User: The target is a winged helix-turn-helix domain-containing protein from Hyphomicrobiales: MQPDCTCPVCGSSVTEIPVTILPERGMVVANGRFANLTGHEMLILQRLAEVFPRVLSKEAALEWMYQFNPDEEPEIKIIDVYVCKVRKKLAPIGVRIDTLWGKGYALAISSKPQIVSEAA

The starting binder is a nanobody: DVQLVESGGGLVQAGGSLGLSCAASGTFSYGGVVGWYRQAPGKQREMVATSRFGVGTRYADSAKGRFTISRDNAKNTVYLQMNSLKPEDTAVYYCNYGTFPLDNKKLSYWGQGTQVTVSS

Computed backbone of the complex, before any changes:
Amino acid sequence: MQPDCTCPVCGSSVTEIPVTILPERGMVVANGRFANLTGHEMLILQRLAEVFPRVLSKEAALEWMYQFNPDEEPEIKIIDVYVCKVRKKLAPIGVRIDTLWGKGYALAISSKPQIVSEAA
Amino acid sequence: DVQLVESGGGLVQAGGSLGLSCAASGTFSYGGVVGWYRQAPGKQREMVATSRFGVGTRYADSAKGRFTISRDNAKNTVYLQMNSLKPEDTAVYYCNYGTFPLDNKKLSYWGQGTQVTVSS
Repeated sequence: MQPDCTCPVCGSSVTEIPVTILPERGMVVANGRFANLTGHEMLILQRLAEVFPRVLSKEAALEWMYQFNPDEEPEIKIIDVYVCKVRKKLAPIGVRIDTLWGKGYALAISSKPQIVSEAA
Repeated sequence: DVQLVESGGGLVQAGGSLGLSCAASGTFSYGGVVGWYRQAPGKQREMVATSRFGVGTRYADSAKGRFTISRDNAKNTVYLQMNSLKPEDTAVYYCNYGTFPLDNKKLSYWGQGTQVTVSS
């Protein structure tokens, strides 16, 4: 028996729980579950969320992560490493990251994530 | 616009300690970078310590082990605790906040500076 499914008419999940990002707690909540991310992993997820639904190029991600520490800027491949780590941690909570070859990465979710800050 | 106001500077004897504060007129965003820079007479402004929320801190070699940057996000305030001060620490100390909004280029805000003088 299949109690939950994607509606074939509208193409979306019957029940959607927004993706919520709590950067200060290093935490991502989706589908009644959560994942913990490190500081650099959270930085890249935050930027993916902010550009959603657009594609985040690897160049834009690198600039975001290292613009304030340019003498520590690694090779662009580090973006692929961080996306891989984030992808592994988010898969169990149902949040996917698409690779758009030659363009970059995008969140594959139904709606823009909510970023919740503890600071007023 | 974010305004930054430094305080806590003054005259202190070598070997002494001094705490600097920087109050901001707005909240620090996650992924933004707060920091302390200093400029001695006849020298270029140099980084002393920076903190990127959720990621970590960096220190200049001259500051490691003696200075500690910290932040209180509820008060929109960043601190620099300076211990074991030396005459070569004499400088104007500046607070900086860097941010990277999506629709703007990198934005950087500077305080007016606070004088620290270390007598021998």

How does it sit on the target?

Reply: The structures and binding outcomes here all come from computation, not measurement. Numbering is sequential along each chain and follows no antibody scheme.

In CDR1, Y30 lies against target P23, M42, L43 and Q46. In CDR2, R52 and V55 meet target L43, while R58 forms a salt bridge with target E72. In CDR3, F100 rests on target E63, W64 and Q67, and L102 on target R47 and E50.

User: Binder F100 also hydrogen-bonds through its backbone to target R47, G98 grazes target F68, and T50 makes no steady contact. Is the T50S/G98N/F100E variant predicted to bind worse than the start?

Reply: Yes, far worse, with no reliable pose, so the start remains the current lead. A glutamate near target E63 may be repelled, though the three mutations are not separated.

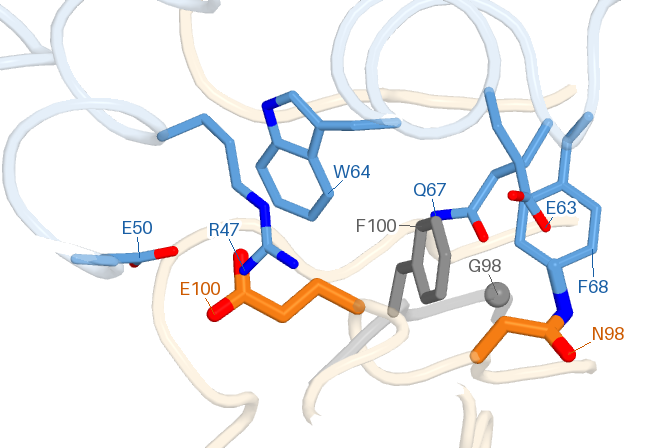
Binder F100E and G98N near target R47, E63, W64 and F68, with old side chains gray, new ones orange and target residues blue. The close-ups each come from a single predicted structure, whose polar contacts are dashed; the text counts only contacts that most of the models share.

User: Does L102P, replacing the leucine against target R47 and E50, hurt predicted binding?

Reply: Yes, badly, and it is not kept. No dependable pose emerges; perhaps this CDR3 cannot accommodate proline's restricted backbone.

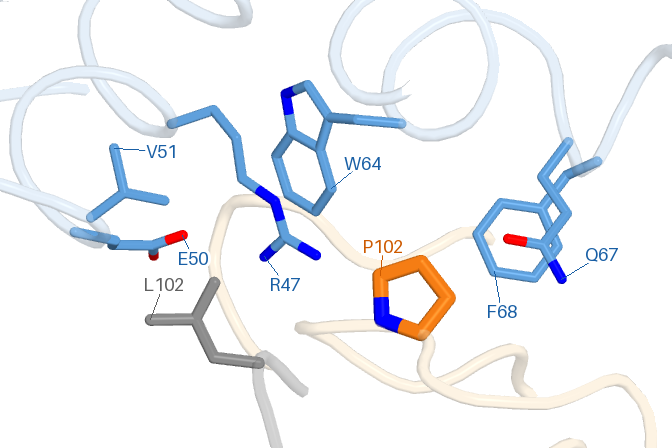
Binder L102P, laid onto the earlier design's pose, near target R47, E50 and V51.

User: How does modelled binding shift, if at all, with T99Y and F100L? Binder T99 only brushes target F68, while F100 covers target E63, W64 and Q67.

Reply: It shifts upward, making this the current lead. L100 keeps the phenylalanine's contacts, Y99 packs against target W64, and binder P101 gains a backbone hydrogen bond to target R47. Added aromatic packing plausibly helps, but neither mutation can be credited alone.

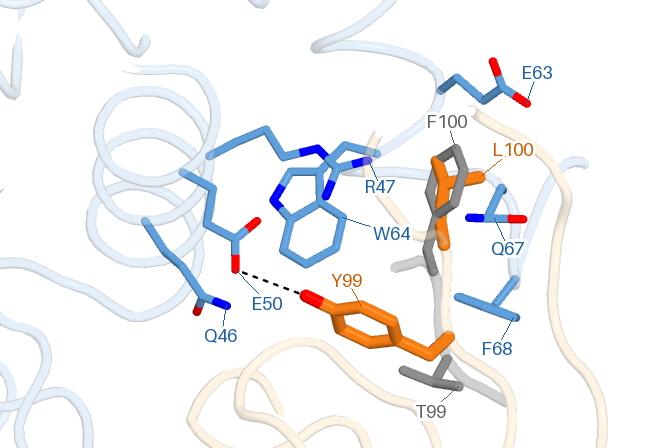
Binder F100L and T99Y near target R47, E63, W64 and Q67.

User: Binder G54 and G98 lightly touch target G39 and F68, respectively. Is G54L/G98S worth synthesizing if my goal is a gain in predicted affinity?

Reply: Probably not; predicted binding looks unchanged, so the current lead stays. L54 reaches target P23 and M42, and S98 has no steady partner. Binder Y30 trades target Q46 for E24, so gains and losses may cancel.

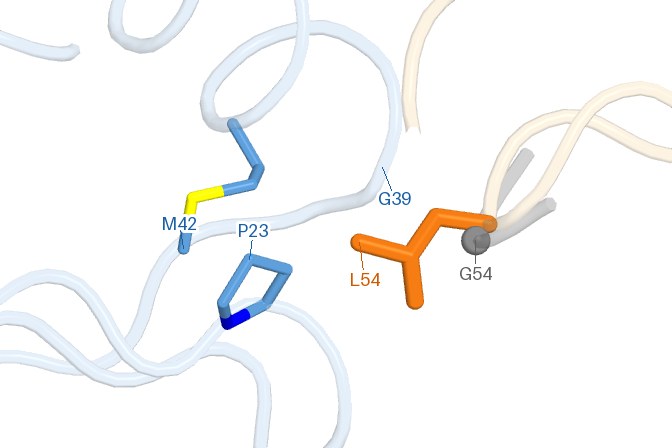
Binder G54L near target P23, G39 and M42.

User: Binder G31 skims target L43, Q46 and W64, and Y99 leans on that tryptophan. Would G31K/Y99F be preferred over the current lead?

Reply: No, the current lead is predicted to bind far better. The variant cannot be placed with confidence. Y99F removes only a hydroxyl, so crowding by the lysine seems the likelier cause.

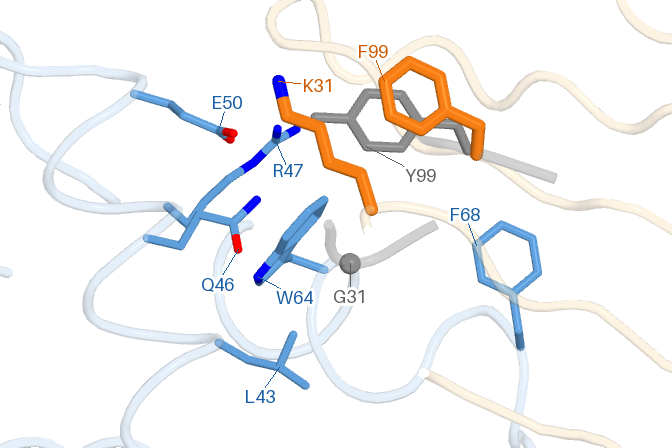
Binder G31K and Y99F near target L43, Q46 and W64.

User: G31L/V55S changes that same glycine and the valine against target G39 and L43. Is it expected to bind worse?

Reply: Yes, much worse, and it is dropped. There is no trustworthy pose. Position 31 may lack room for a large side chain, and serine may also give up useful hydrophobic contact.

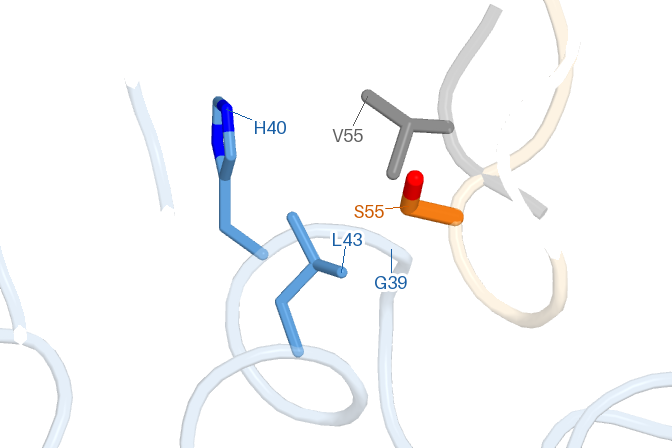
Binder V55S near target G39, H40 and L43.

User: In the current lead, L102 still lies on target R47 and E50. Does L102P hurt modelled binding here?

Reply: No, it is predicted to help, and this becomes the current lead. P102 keeps both contacts, and binder Y30 gains a hydrogen bond to the backbone of target G39. With Y99 and L100 present, proline may stiffen a useful loop shape. The same mutation fares very poorly in the starting design, so its effect depends on its neighbors.

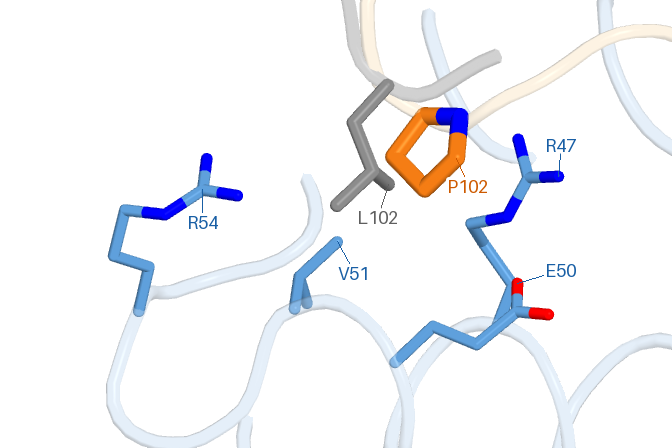
Binder L102P near target R47, E50, V51 and R54.

User: Binder V55 sits against target G39, H40 and L43. Does computed binding shift with V55T?

Reply: It doesn't shift appreciably, so valine stays. Threonine touches the same residues, probably because it has a similar branched shape.

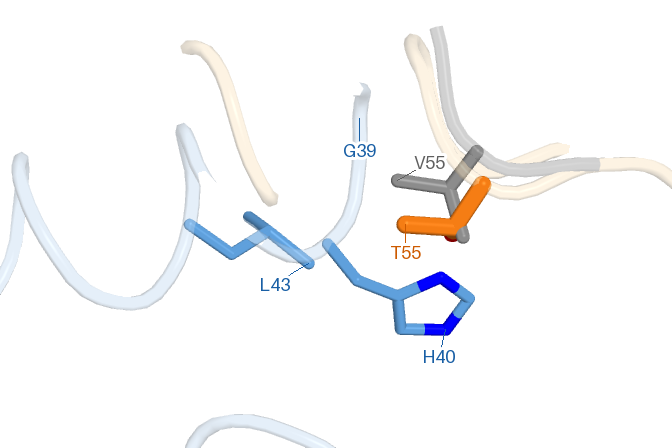
Binder V55T near target G39, H40 and L43.

User: Is R52L/L100R/P102Q worth making, judging by its predicted affinity? Binder R52 hydrogen-bonds to the backbone of target W64 and M65, L100 contacts the patch around target W64, and P102 meets target R47 and E50.

Reply: No, it is predicted to bind far worse and is set aside. Without a convincing pose the cause is uncertain, but charge at 100 and a looser loop at 102 could both disturb CDR3.

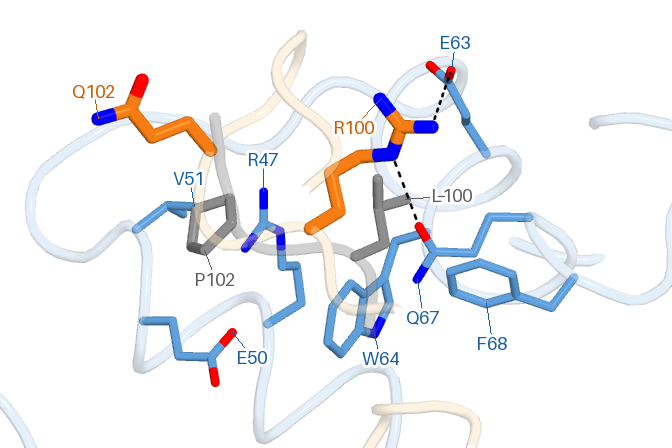
Binder L100R and P102Q near target R47, E50, E63 and W64.

User: Binder Y30 covers target P23, M42, L43 and Q46, while V33 and, faintly, G98 touch target F68. Would Y30L/V33I/G98A be preferred for engaging the target?

Reply: No, the current lead is modelled to bind better. I33 and A98 both pack against target F68. L30 keeps target P23 and the backbone bond to Q46 and reaches S117, but leaves M42 and L43. Losing the ring's coverage of that helix may outweigh the gains.

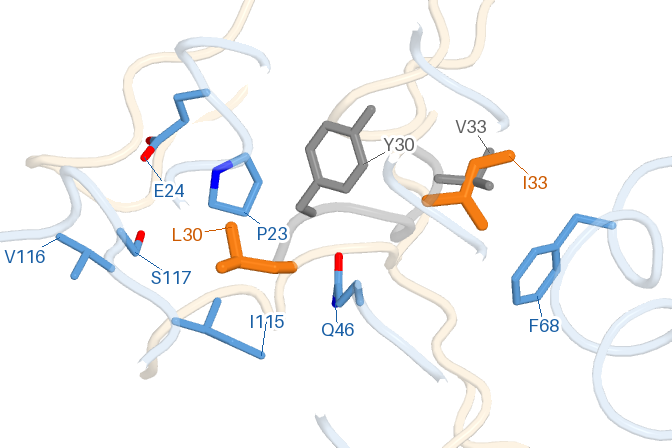
Binder Y30L and V33I near target P23, Q46, F68 and S117.

User: Binder Y99 rests on target W64 and hydrogen-bonds to target E50, while P101 grazes target R47. Is Y99V/P101E expected to be worse at binding than the current lead?

Reply: Yes, it is predicted to be worse and is not kept. V99 merely brushes target F68. Although E101 makes a backbone hydrogen bond to target R47, binder P102 loses its packing there, and binder Y30 loses its hydrogen bonds. The missing tyrosine may unsettle the wider interface.

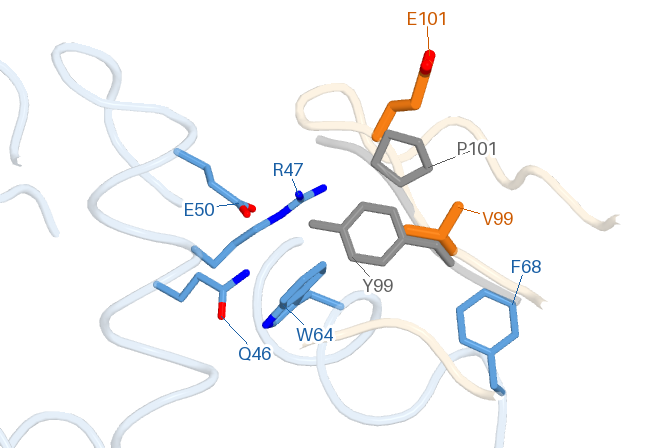
Binder Y99V and P101E near target R47, E50, W64 and F68.

User: Do Y30F, R52M and G54M together hurt computed binding? Binder Y30 and R52 both touch target L43 and hydrogen-bond to the target's backbone, while G54 just reaches target G39.

Reply: No, they improve predicted binding, and all enter the current lead. F30 keeps the ring's packing and the backbone bond to target Q46, M52 lies on target L43, and M54 meets target E24 and G39. Binder T50 gains a hydrogen bond to target N69, while Y99 loses its bond to target E50. Nonpolar packing may more than repay the lost hydrogen bonds, though each mutation's share is unknown.

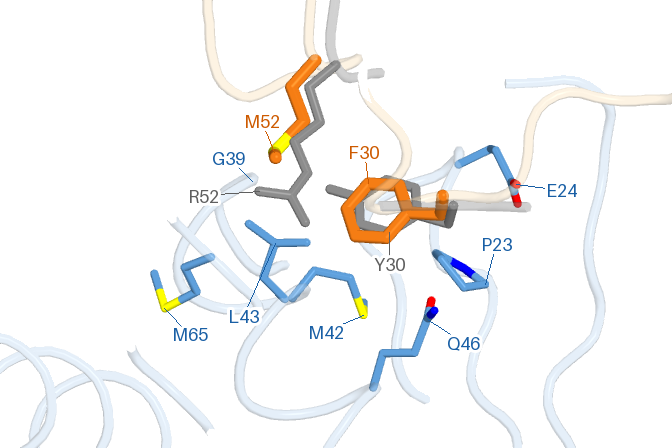
Binder Y30F and R52M near target P23, M42, L43 and Q46.

User: Binder Y99 and L100 share target W64, and P101 lightly touches target R47. Which way, if any, does predicted binding move with Y99R/L100F/P101I?

Reply: Sharply downward, so the current lead stands. No credible pose is found. The starting design accommodates F100, which suggests the trouble lies in losing the tyrosine or proline, or in the combination.

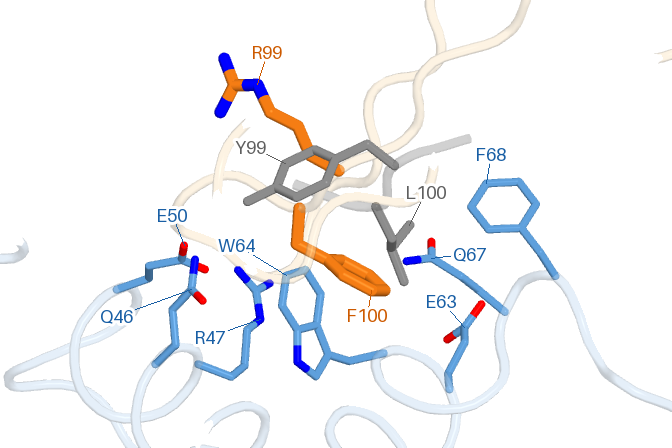
Binder L100F and Y99R near target R47, E50, E63 and W64.

User: Binder G98 sits at the edge of target F68, and P102 against target R47 and E50. Would G98L/P102L be worth synthesizing?

Reply: No, it is expected to bind far worse, lacks a reliable pose, and is discarded. Earlier leads accommodate L102, so bulk at 98 is a likely contributor.

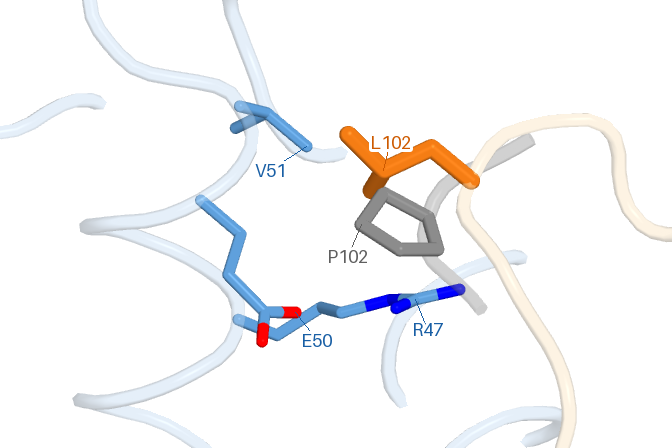
Binder P102L near target R47, E50 and V51.

User: Would S29I/G98R/K106R be favored over the current lead? Binder S29 has no steady contact, G98 skims target F68, and K106 lies along target Q67 and F68.

Reply: No, the predictions strongly favor the current lead. The variant has no settled placement. Arginine may not fit at 98, although the other mutations could contribute.

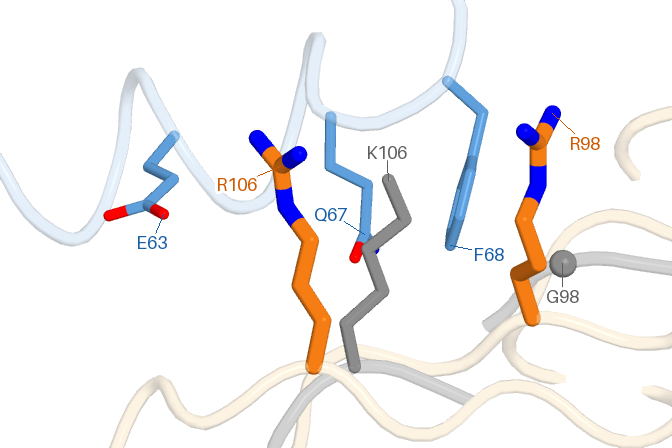
Binder K106R and G98R near target E63, Q67 and F68.

User: Binder R58 hydrogen-bonds to target N69 and forms salt bridges with target D71 and E72. Is the R58N variant modelled to bind worse?

Reply: No, the two are predicted to be comparable, and arginine stays. N58 retains only packing against target E72, while binder L100 regains target Q67. The salt bridges may add little, as is common when water competes for the charges.

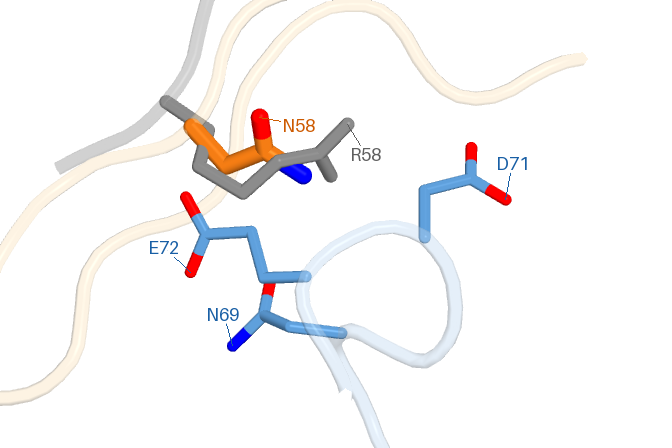
Binder R58N near target N69, D71 and E72.

User: Binder F53 rests against target E24, and G98 grazes target F68. Does F53K/G98L harm modelled binding?

Reply: Yes, severely, so it is not adopted. No dependable pose shows whether lysine could pair with target E24. Both variants containing G98L fare very poorly, which suggests crowding there without isolating it.

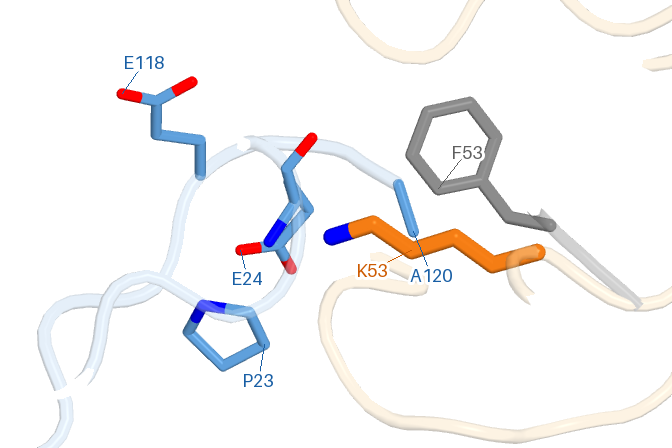
Binder F53K, laid onto the earlier design's pose, near target P23, E24, E118 and A120.

User: Which design is best overall?

Reply: The one carrying Y30F, R52M, G54M, T99Y, F100L and L102P: DVQLVESGGGLVQAGGSLGLSCAASGTFSFGGVVGWYRQAPGKQREMVATSMFMVGTRYADSAKGRFTISRDNAKNTVYLQMNSLKPEDTAVYYCNYGYLPPDNKKLSYWGQGTQVTVSS

It is predicted to bind far better than the start, and its interface is modelled with confidence.

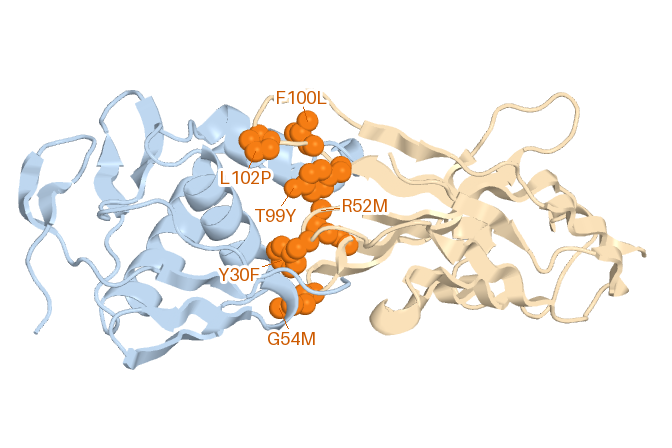
The whole final complex, with the target pale blue, the binder pale orange and side chains that differ from the start as orange spheres.

User: What does this target want from a binder?

Reply: The predictions favor aromatic and nonpolar packing on the target helices bearing L43 and W64. At binder position 30, that means an aromatic ring spanning target P23, M42, L43 and Q46. Methionines suit 52 and 54 alongside F30, and 55 accepts valine or threonine.

In CDR3, they favor Y99 and L100 against target W64, with P102 on target R47 and E50 once that pair is present. Backbone hydrogen bonds from binder 30 to target Q46 and from binder 100 to target R47 appear in both the starting and final designs, whereas the salt bridges of binder R58 look dispensable.

The predictions lean against large side chains at binder G31 and G98, charged residues at 99 or 100, and replacing P101. Those cautions are tentative, because each comes from variants with several mutations.